A minibinder against a Microbacteriaceae antibiotic biosynthesis monooxygenase

The binder covers a largely helical surface of this antibiotic biosynthesis monooxygenase from Microbacteriaceae, where nonpolar side chains lie between acidic residues and a neighboring strand. The binder is a helical protein of 94 residues. All structures and binding outcomes described here are computed, not measured.

Target sequence: MTTEHLIVVAIATAQAGREAELKSRLEGVATASWDEPGVVSYAVHDLRDAPGSFMMVEVYASQKAFDAHLETPHVTALIADLGSLVEGELVVHQGVATDFSHGPKGVL

Starting binder: GSEEKIKKALESLAKILTNMLKYFSPWDYERFAEIALRIFRRFLKALKEHHHHHGHDDDDEDEEDLEIIAIEIFEKMMKKIEKLFEKRRRRRRQ

The two are predicted to dock like this:
């Protein structure tokens, strides 16, 4: 059977005065992530209703692909610095597509 | 000393592993531990490369001592993390 894509949505709110630095770090992680064979997409968004917060929408080919992503130097470097860059905790949700016949616009 | 360098490098690993917990359910300790071990191996490799490049002689005994210290520190980290997973499981049962 086809391995299901894993969707990860993460929201990071910068500590006061660290907004540009956090954005730059997240964009650096996105750029490095595009070289990973298991990353289908990794996209960084400004959160429209909360300046200084960023929303990542990430698509992985499988659970194993996401596990490999977590192990990379670019991710572990960012995770090591979260306490100094991010206010509070990351908000992270993970999901897979529901079990119905998705059309082309329903597939990530 | 070398032992102090190992301890500082592994403090960074401890932050990584602690911050990574939110990606795992309380019942996923084995998957977490496999990932943690692979990250640890990368850190250990980097420590060995720094030891060689900073003019130490090629005495394998020094390398073995550094590895033993790193493994002991990592094992203590993982014991603490495993207890955190157990604690998270107990909270979910209530």
């Amino acid at each position: 059977m086809t391995t299901e894509h894993l969707i990860v949505v993460a929201i990071a709110t910068a500590q006061a005065g660290r907004e540009a630095e956090l954005k730059s770090r997240l964009e650096g992680v996105a750029t490095a992530s595009w070289d990973e064979p298991g990353v289908v997409s990794y996209a960084v968004h400004d959160l429209r209703d909360a300046p200084g917060s960023f929303m990542m929408v990430e698509v992985y080919a499988s659970q194993k692909a996401f596990d490999a992503h977590l192990e990379t130097p670019h991710v572990t470097a960012l995770i090591a610095d979260l306490g100094s860059l991010v206010e509070g905790e990351l908000v992270v949700h993970q999901g897979v597509a529901t079990d119905f016949s998705h059309g082309p616009k329903g597939v990530l | 000393g070398s032992e102090e360098k190992i301890k500082k490098a592994l403090e960074s690993l401890a932050k990584i592993l602690t911050n990574m917990l939110k990606y795992f359910s309380p019942w996923d300790y084995e998957r977490f531990a496999e990932i943690a071990l692979r990250i640890f191996r990368r850190f250990l490799k980097a420590l060995k490369e720094h030891h060689h490049h900073h003019g130490h002689d090629d005495d394998d005994e020094d390398e073995e001592d550094l590895e033993i210290i790193a493994i002991e520190i990592f094992e203590k980290m993982m014991k603490k993390i495993e207890k955190l997973f157990e604690k998270r499981r107990r909270r979910r049962r209530q």

Every replacement is made in the binder, and each mutant is compared with its template, the best design up to that point.

I16F/F24L is predicted to be highly unfavorable for binding. In the template, Ile16 of helix 1 rests against target Thr76, Ile79 and Ala80, and loop residue Phe24 against target Leu70. The mutant cannot be placed reliably. Crowding at position 16 or reduced coverage of Leu70 could be responsible.

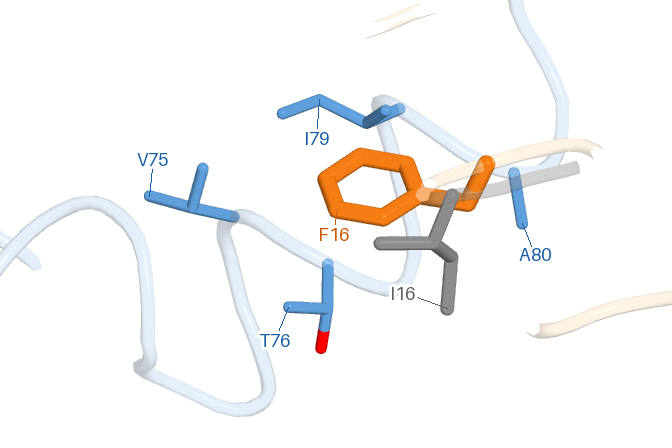
I16F is overlaid on the template pose near target Val75, Thr76, Ile79 and Ala80, with the old side chain gray, the new orange and target residues blue. Only one of the repeated predictions is pictured each time, with dashes for its possible hydrogen bonds; the text counts only contacts that most of the models share.

With N19D/R38F installed, the binder is expected to be far inferior. Template Asn19 hydrogen-bonds to the backbone of target Ile79, and Arg38 of helix 2 forms a salt bridge with target Glu71. No dependable complex emerges, plausibly because aspartate lacks asparagine's donor group, phenylalanine lacks arginine's charge, or both.

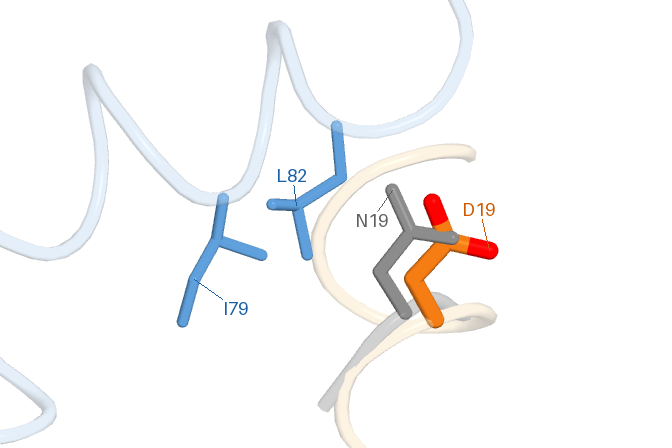
N19D is overlaid on the template pose beside target Ile79 and Leu82.

M20L probably leaves the binder, as modelled, binding much less tightly. Met20 of helix 1 lies against target Leu70, and with leucine the binder's placement becomes uncertain. Both residues are nonpolar, so methionine's reach and flexibility seem to matter.

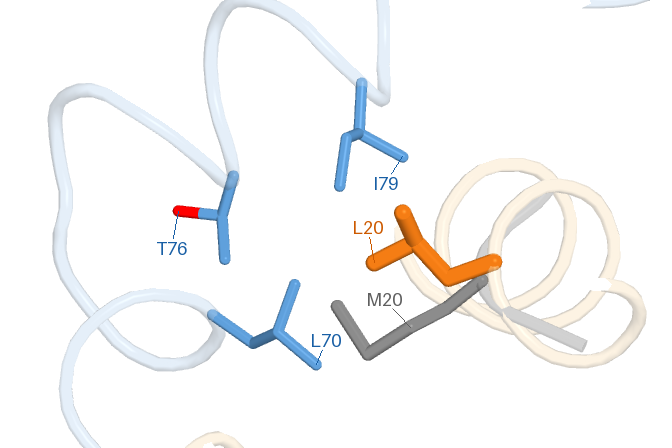
M20L is overlaid on the template pose near target Leu70, Thr76 and Ile79.

R31F/I39E greatly weakens predicted binding. On template helix 2, Arg31 contacts target Gln63 and pairs with Asp67, while Ile39 meets target Glu71 and Thr76. The mutant has no well-defined docking position. It removes a favorable charge and may also bring a repulsive one near Glu71.

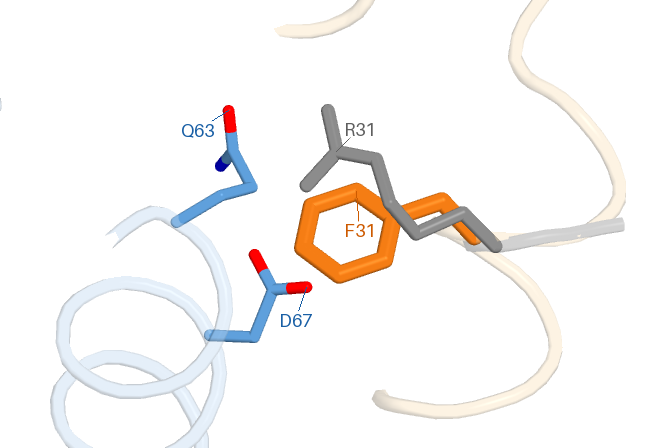
R31F is overlaid on the template pose beside target Gln63 and Asp67.

R42M is computed to be unfavorable. Arg42 of helix 2 hydrogen-bonds to target Thr76 and the Glu71 backbone while leaning on Pro73; methionine merely grazes Glu71. This site appears to need hydrogen-bond donors, which methionine's side chain lacks.

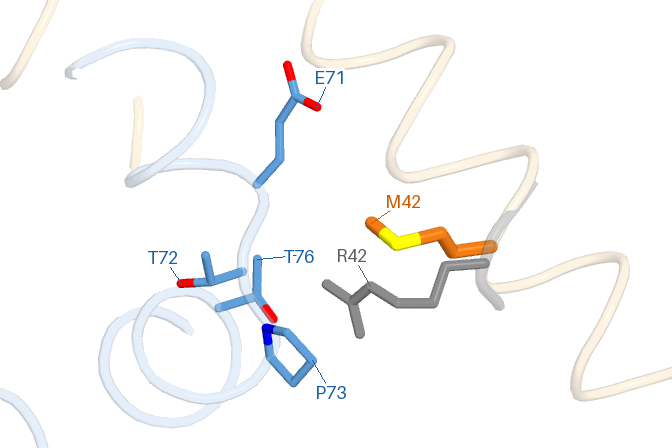
R42M is shown with target Glu71, Thr72, Pro73 and Thr76.

With I16T/I39F, the model gives a far poorer binder. Both template isoleucines contact target Thr76, and the mutant's position is unresolved. Threonine offers less nonpolar surface and phenylalanine may be too bulky, but their effects cannot be separated.

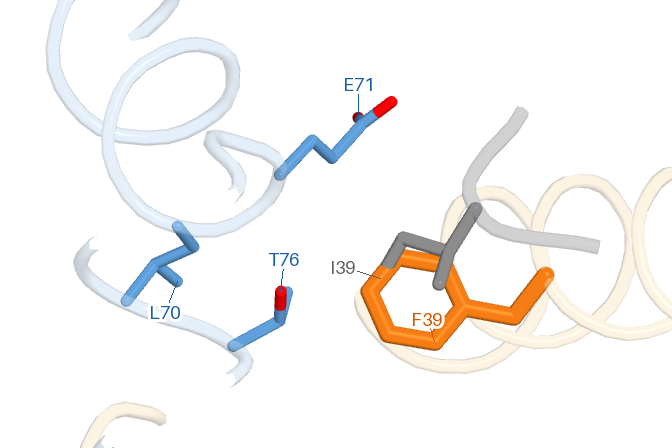
I39F is shown with target Leu70, Glu71 and Thr76.

R31F alone is expected to leave the binder holding the target far less tightly. Phenylalanine cannot form arginine's salt bridge to target Asp67, and no reliable arrangement is found. This replacement is thus damaging even without I39E.

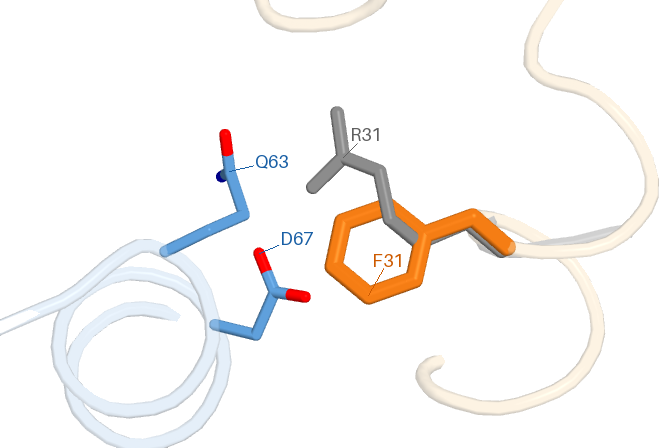
R31F is superposed on the template pose near target Gln63 and Asp67.

I35V strengthens predicted binding. On helix 2, valine sits against target Asp67 and Glu71 just as isoleucine does, so the contacts do not explain the gain. The smaller side chain may simply fit more easily. This mutant becomes the template.

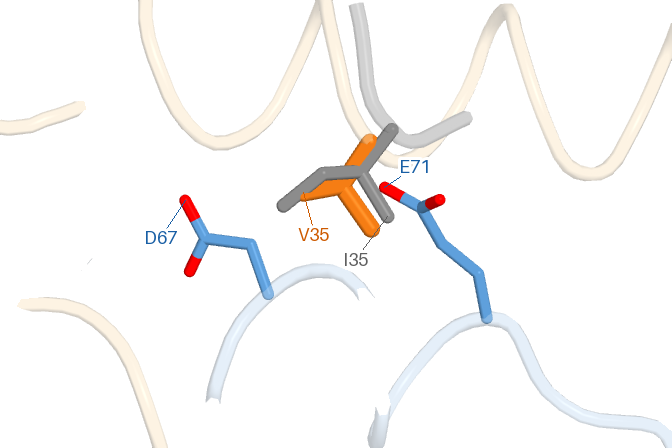
I35V is shown with target Asp67 and Glu71.

For K15N/K87E, the predicted effect is unfavorable. Lys15 of helix 1 lies against target Ala80, whereas asparagine hydrogen-bonds to that residue's backbone. Position 87, on helix 3, makes no lasting contact in either form. Binder Met20 also loses its contact with target Ile79, which may outweigh the new bond.

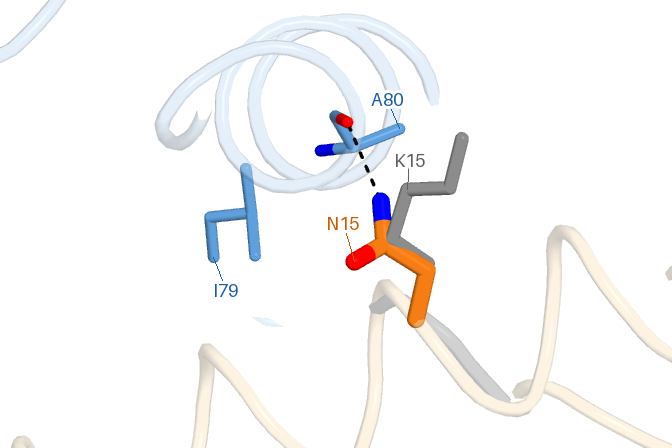
K15N is shown with target Ile79 and Ala80.

With S12M installed, the binder is predicted to be much worse. Binder Ser12 only brushes target Ala80, yet the mutant cannot be docked with any certainty. There may be too little room here for a long side chain.

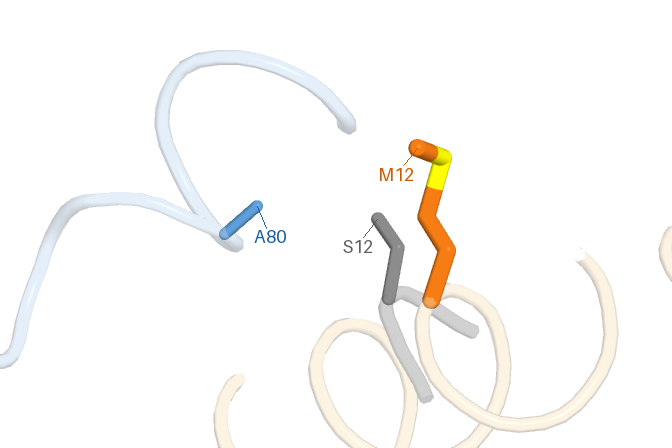
S12M is shown with target Ala80.

R41E/R42M leaves the modelled binder attached much less tightly. Position 41 of helix 2 has no persistent target contact before or after, while Met42 again gives up the hydrogen bonds to target Glu71 and Thr76. The penalty exceeds that of R42M on the earlier template, suggesting a further cost of reversing a charge near this acidic surface.

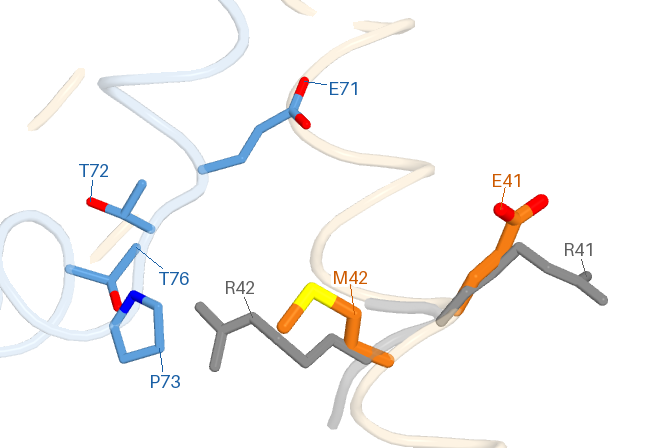
R41E/R42M is shown with target Glu71, Thr72, Pro73 and Thr76.

S12M/D65K sharply weakens computed binding. Binder Ser12 lies just within reach of target Ala80, and Asp65 of helix 3 has no stable target partner. The complex is again ill-defined. S12M suffices for such a loss, so little can be learned about D65K.

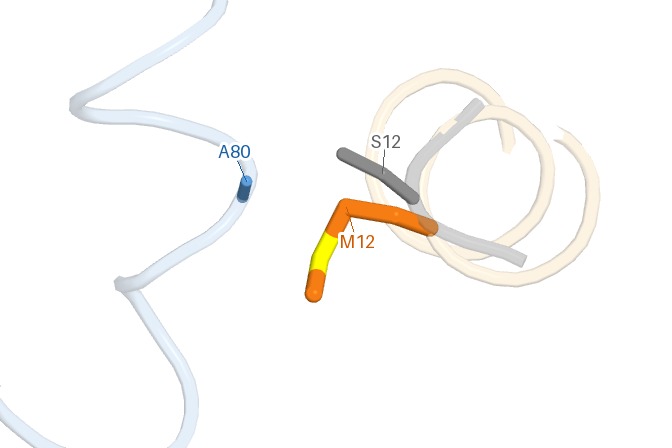
S12M is overlaid on the template pose beside target Ala80.

K22M/Y23E is predicted to be strongly unfavorable. Tyr23 of helix 1 nestles against target Phe66, Leu70 and Val92, with a backbone hydrogen bond to Gln94. Binder Lys22, salt-bridged to target Glu89 in the starting design, only skims Glu89, Leu90 and Val92 in this template. Neither new residue keeps a contact, and the binder shifts position. Glutamate probably suits the nonpolar patch poorly, although its effect is not isolated.

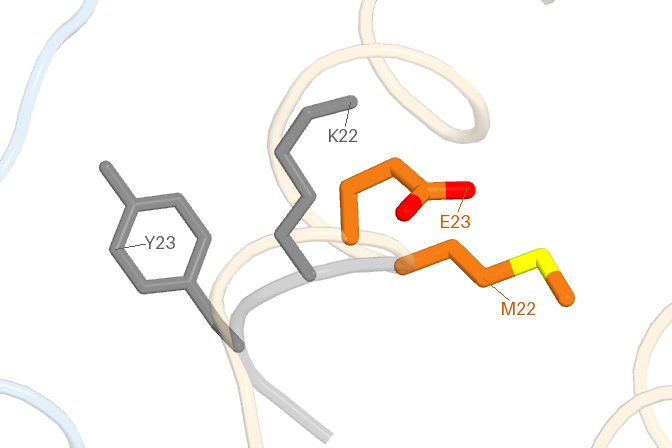
K22M/Y23E is shown with the template overlaid on the mutant pose and no target residue near enough to draw.

With I16Q/R42H, a far inferior binder is expected, and its placement is unreliable. Glutamine puts a polar group where binder Ile16 meets target Ile79 and Ala80. Histidine is probably too short to reproduce the hydrogen bonds from binder Arg42 to target Glu71 and Thr76. Either could contribute.

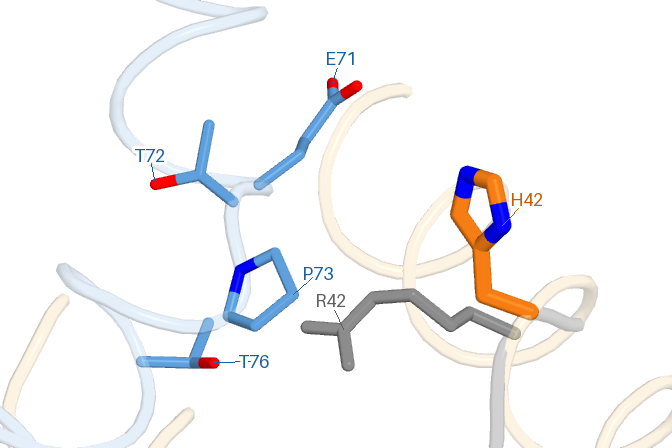
R42H is overlaid on the template pose near target Glu71, Thr72, Pro73 and Thr76.

S12M/R42Y is predicted to leave the binder much more loosely bound. It replaces both the serine beside target Ala80 and the arginine bonded to target Glu71 and Thr76, and no trustworthy complex results. Since S12M is already harmful alone, tyrosine cannot be judged separately.

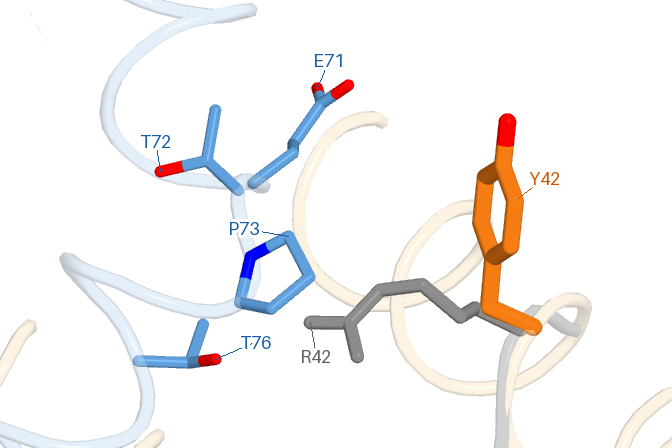
R42Y is overlaid on the template pose near target Glu71, Thr72, Pro73 and Thr76.

K22N/A46E strengthens computed binding. On helix 1, the glancing contacts of Lys22 give way to a hydrogen bond from Asn22 to the backbone of target Leu90. Binder Asn19 now leans on target Leu82 instead of Ile79. Position 46 of helix 2 has no sustained contact either way, making the new bond the likelier, though unproven, cause. Both replacements enter the template.

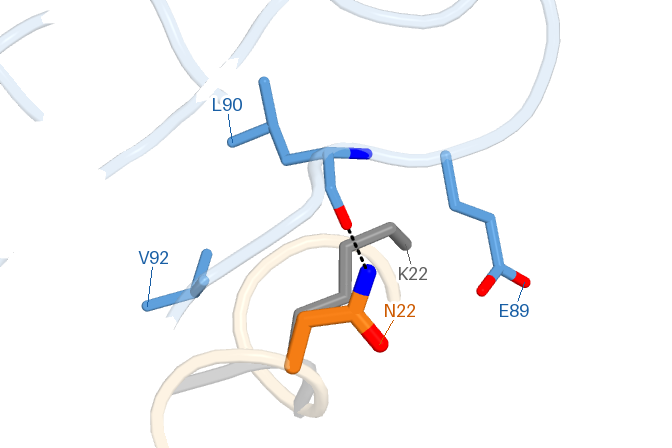
K22N is shown with target Glu89, Leu90 and Val92.

R31G is modelled as unfavorable. Glycine loses arginine's contact with target Gln63 and its salt bridge to Asp67, and may also loosen helix 2. The loss is milder than with R31F on the starting design, perhaps because a bulky ring adds a penalty of its own.

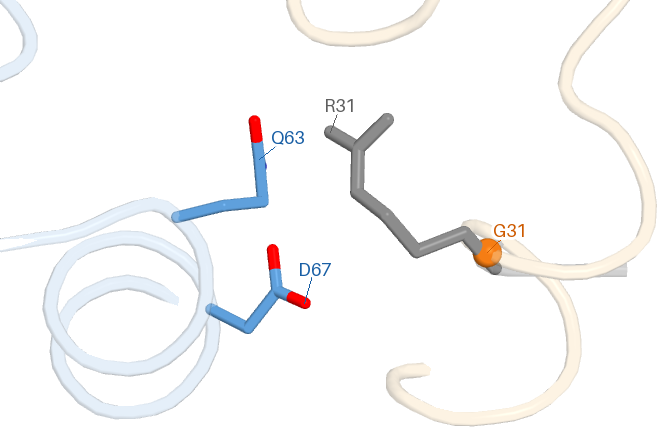
R31G is shown with target Gln63 and Asp67.

The best design overall carries K22N/I35V/A46E. It is predicted to bind far better than the starting binder, and its interface is modelled with confidence.

Final binder: GSEEKIKKALESLAKILTNMLNYFSPWDYERFAEVALRIFRRFLKELKEHHHHHGHDDDDEDEEDLEIIAIEIFEKMMKKIEKLFEKRRRRRRQ

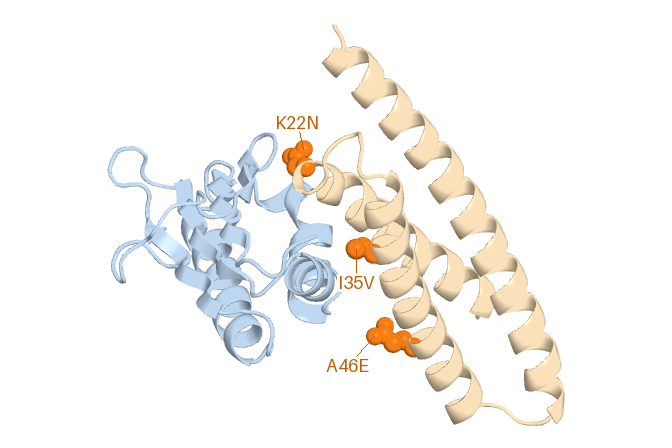
The final complex is shown with the target pale blue, the binder pale orange and the side chains of K22N/I35V/A46E as orange spheres.

The predictions favor a binder that covers the target's nonpolar patch, around Phe66, Leu70, Ile79, Ala80 and Val92, with Ile16, Met20, Tyr23 and Phe24. Shape appears to matter, since even leucine cannot stand in for Met20; the others are changed only alongside a second replacement. Beside this patch, the short amides of binder Asn19 and Asn22 suit the target backbone at Ile79 and Leu90.

On helix 2, the predictions favor arginines: Arg31 for target Asp67, Arg38 for Glu71, and Arg42 for Thr76 and the Glu71 backbone. Single replacements support this directly at positions 31 and 42. Between the arginines, the favored design has compact aliphatic residues, Val35 and Ile39. The changes to avoid are loss of these arginines, a long side chain at position 12 and, less certainly, aromatic or polar residues at positions 16 and 39 or acidic ones at positions 19, 23 and 41.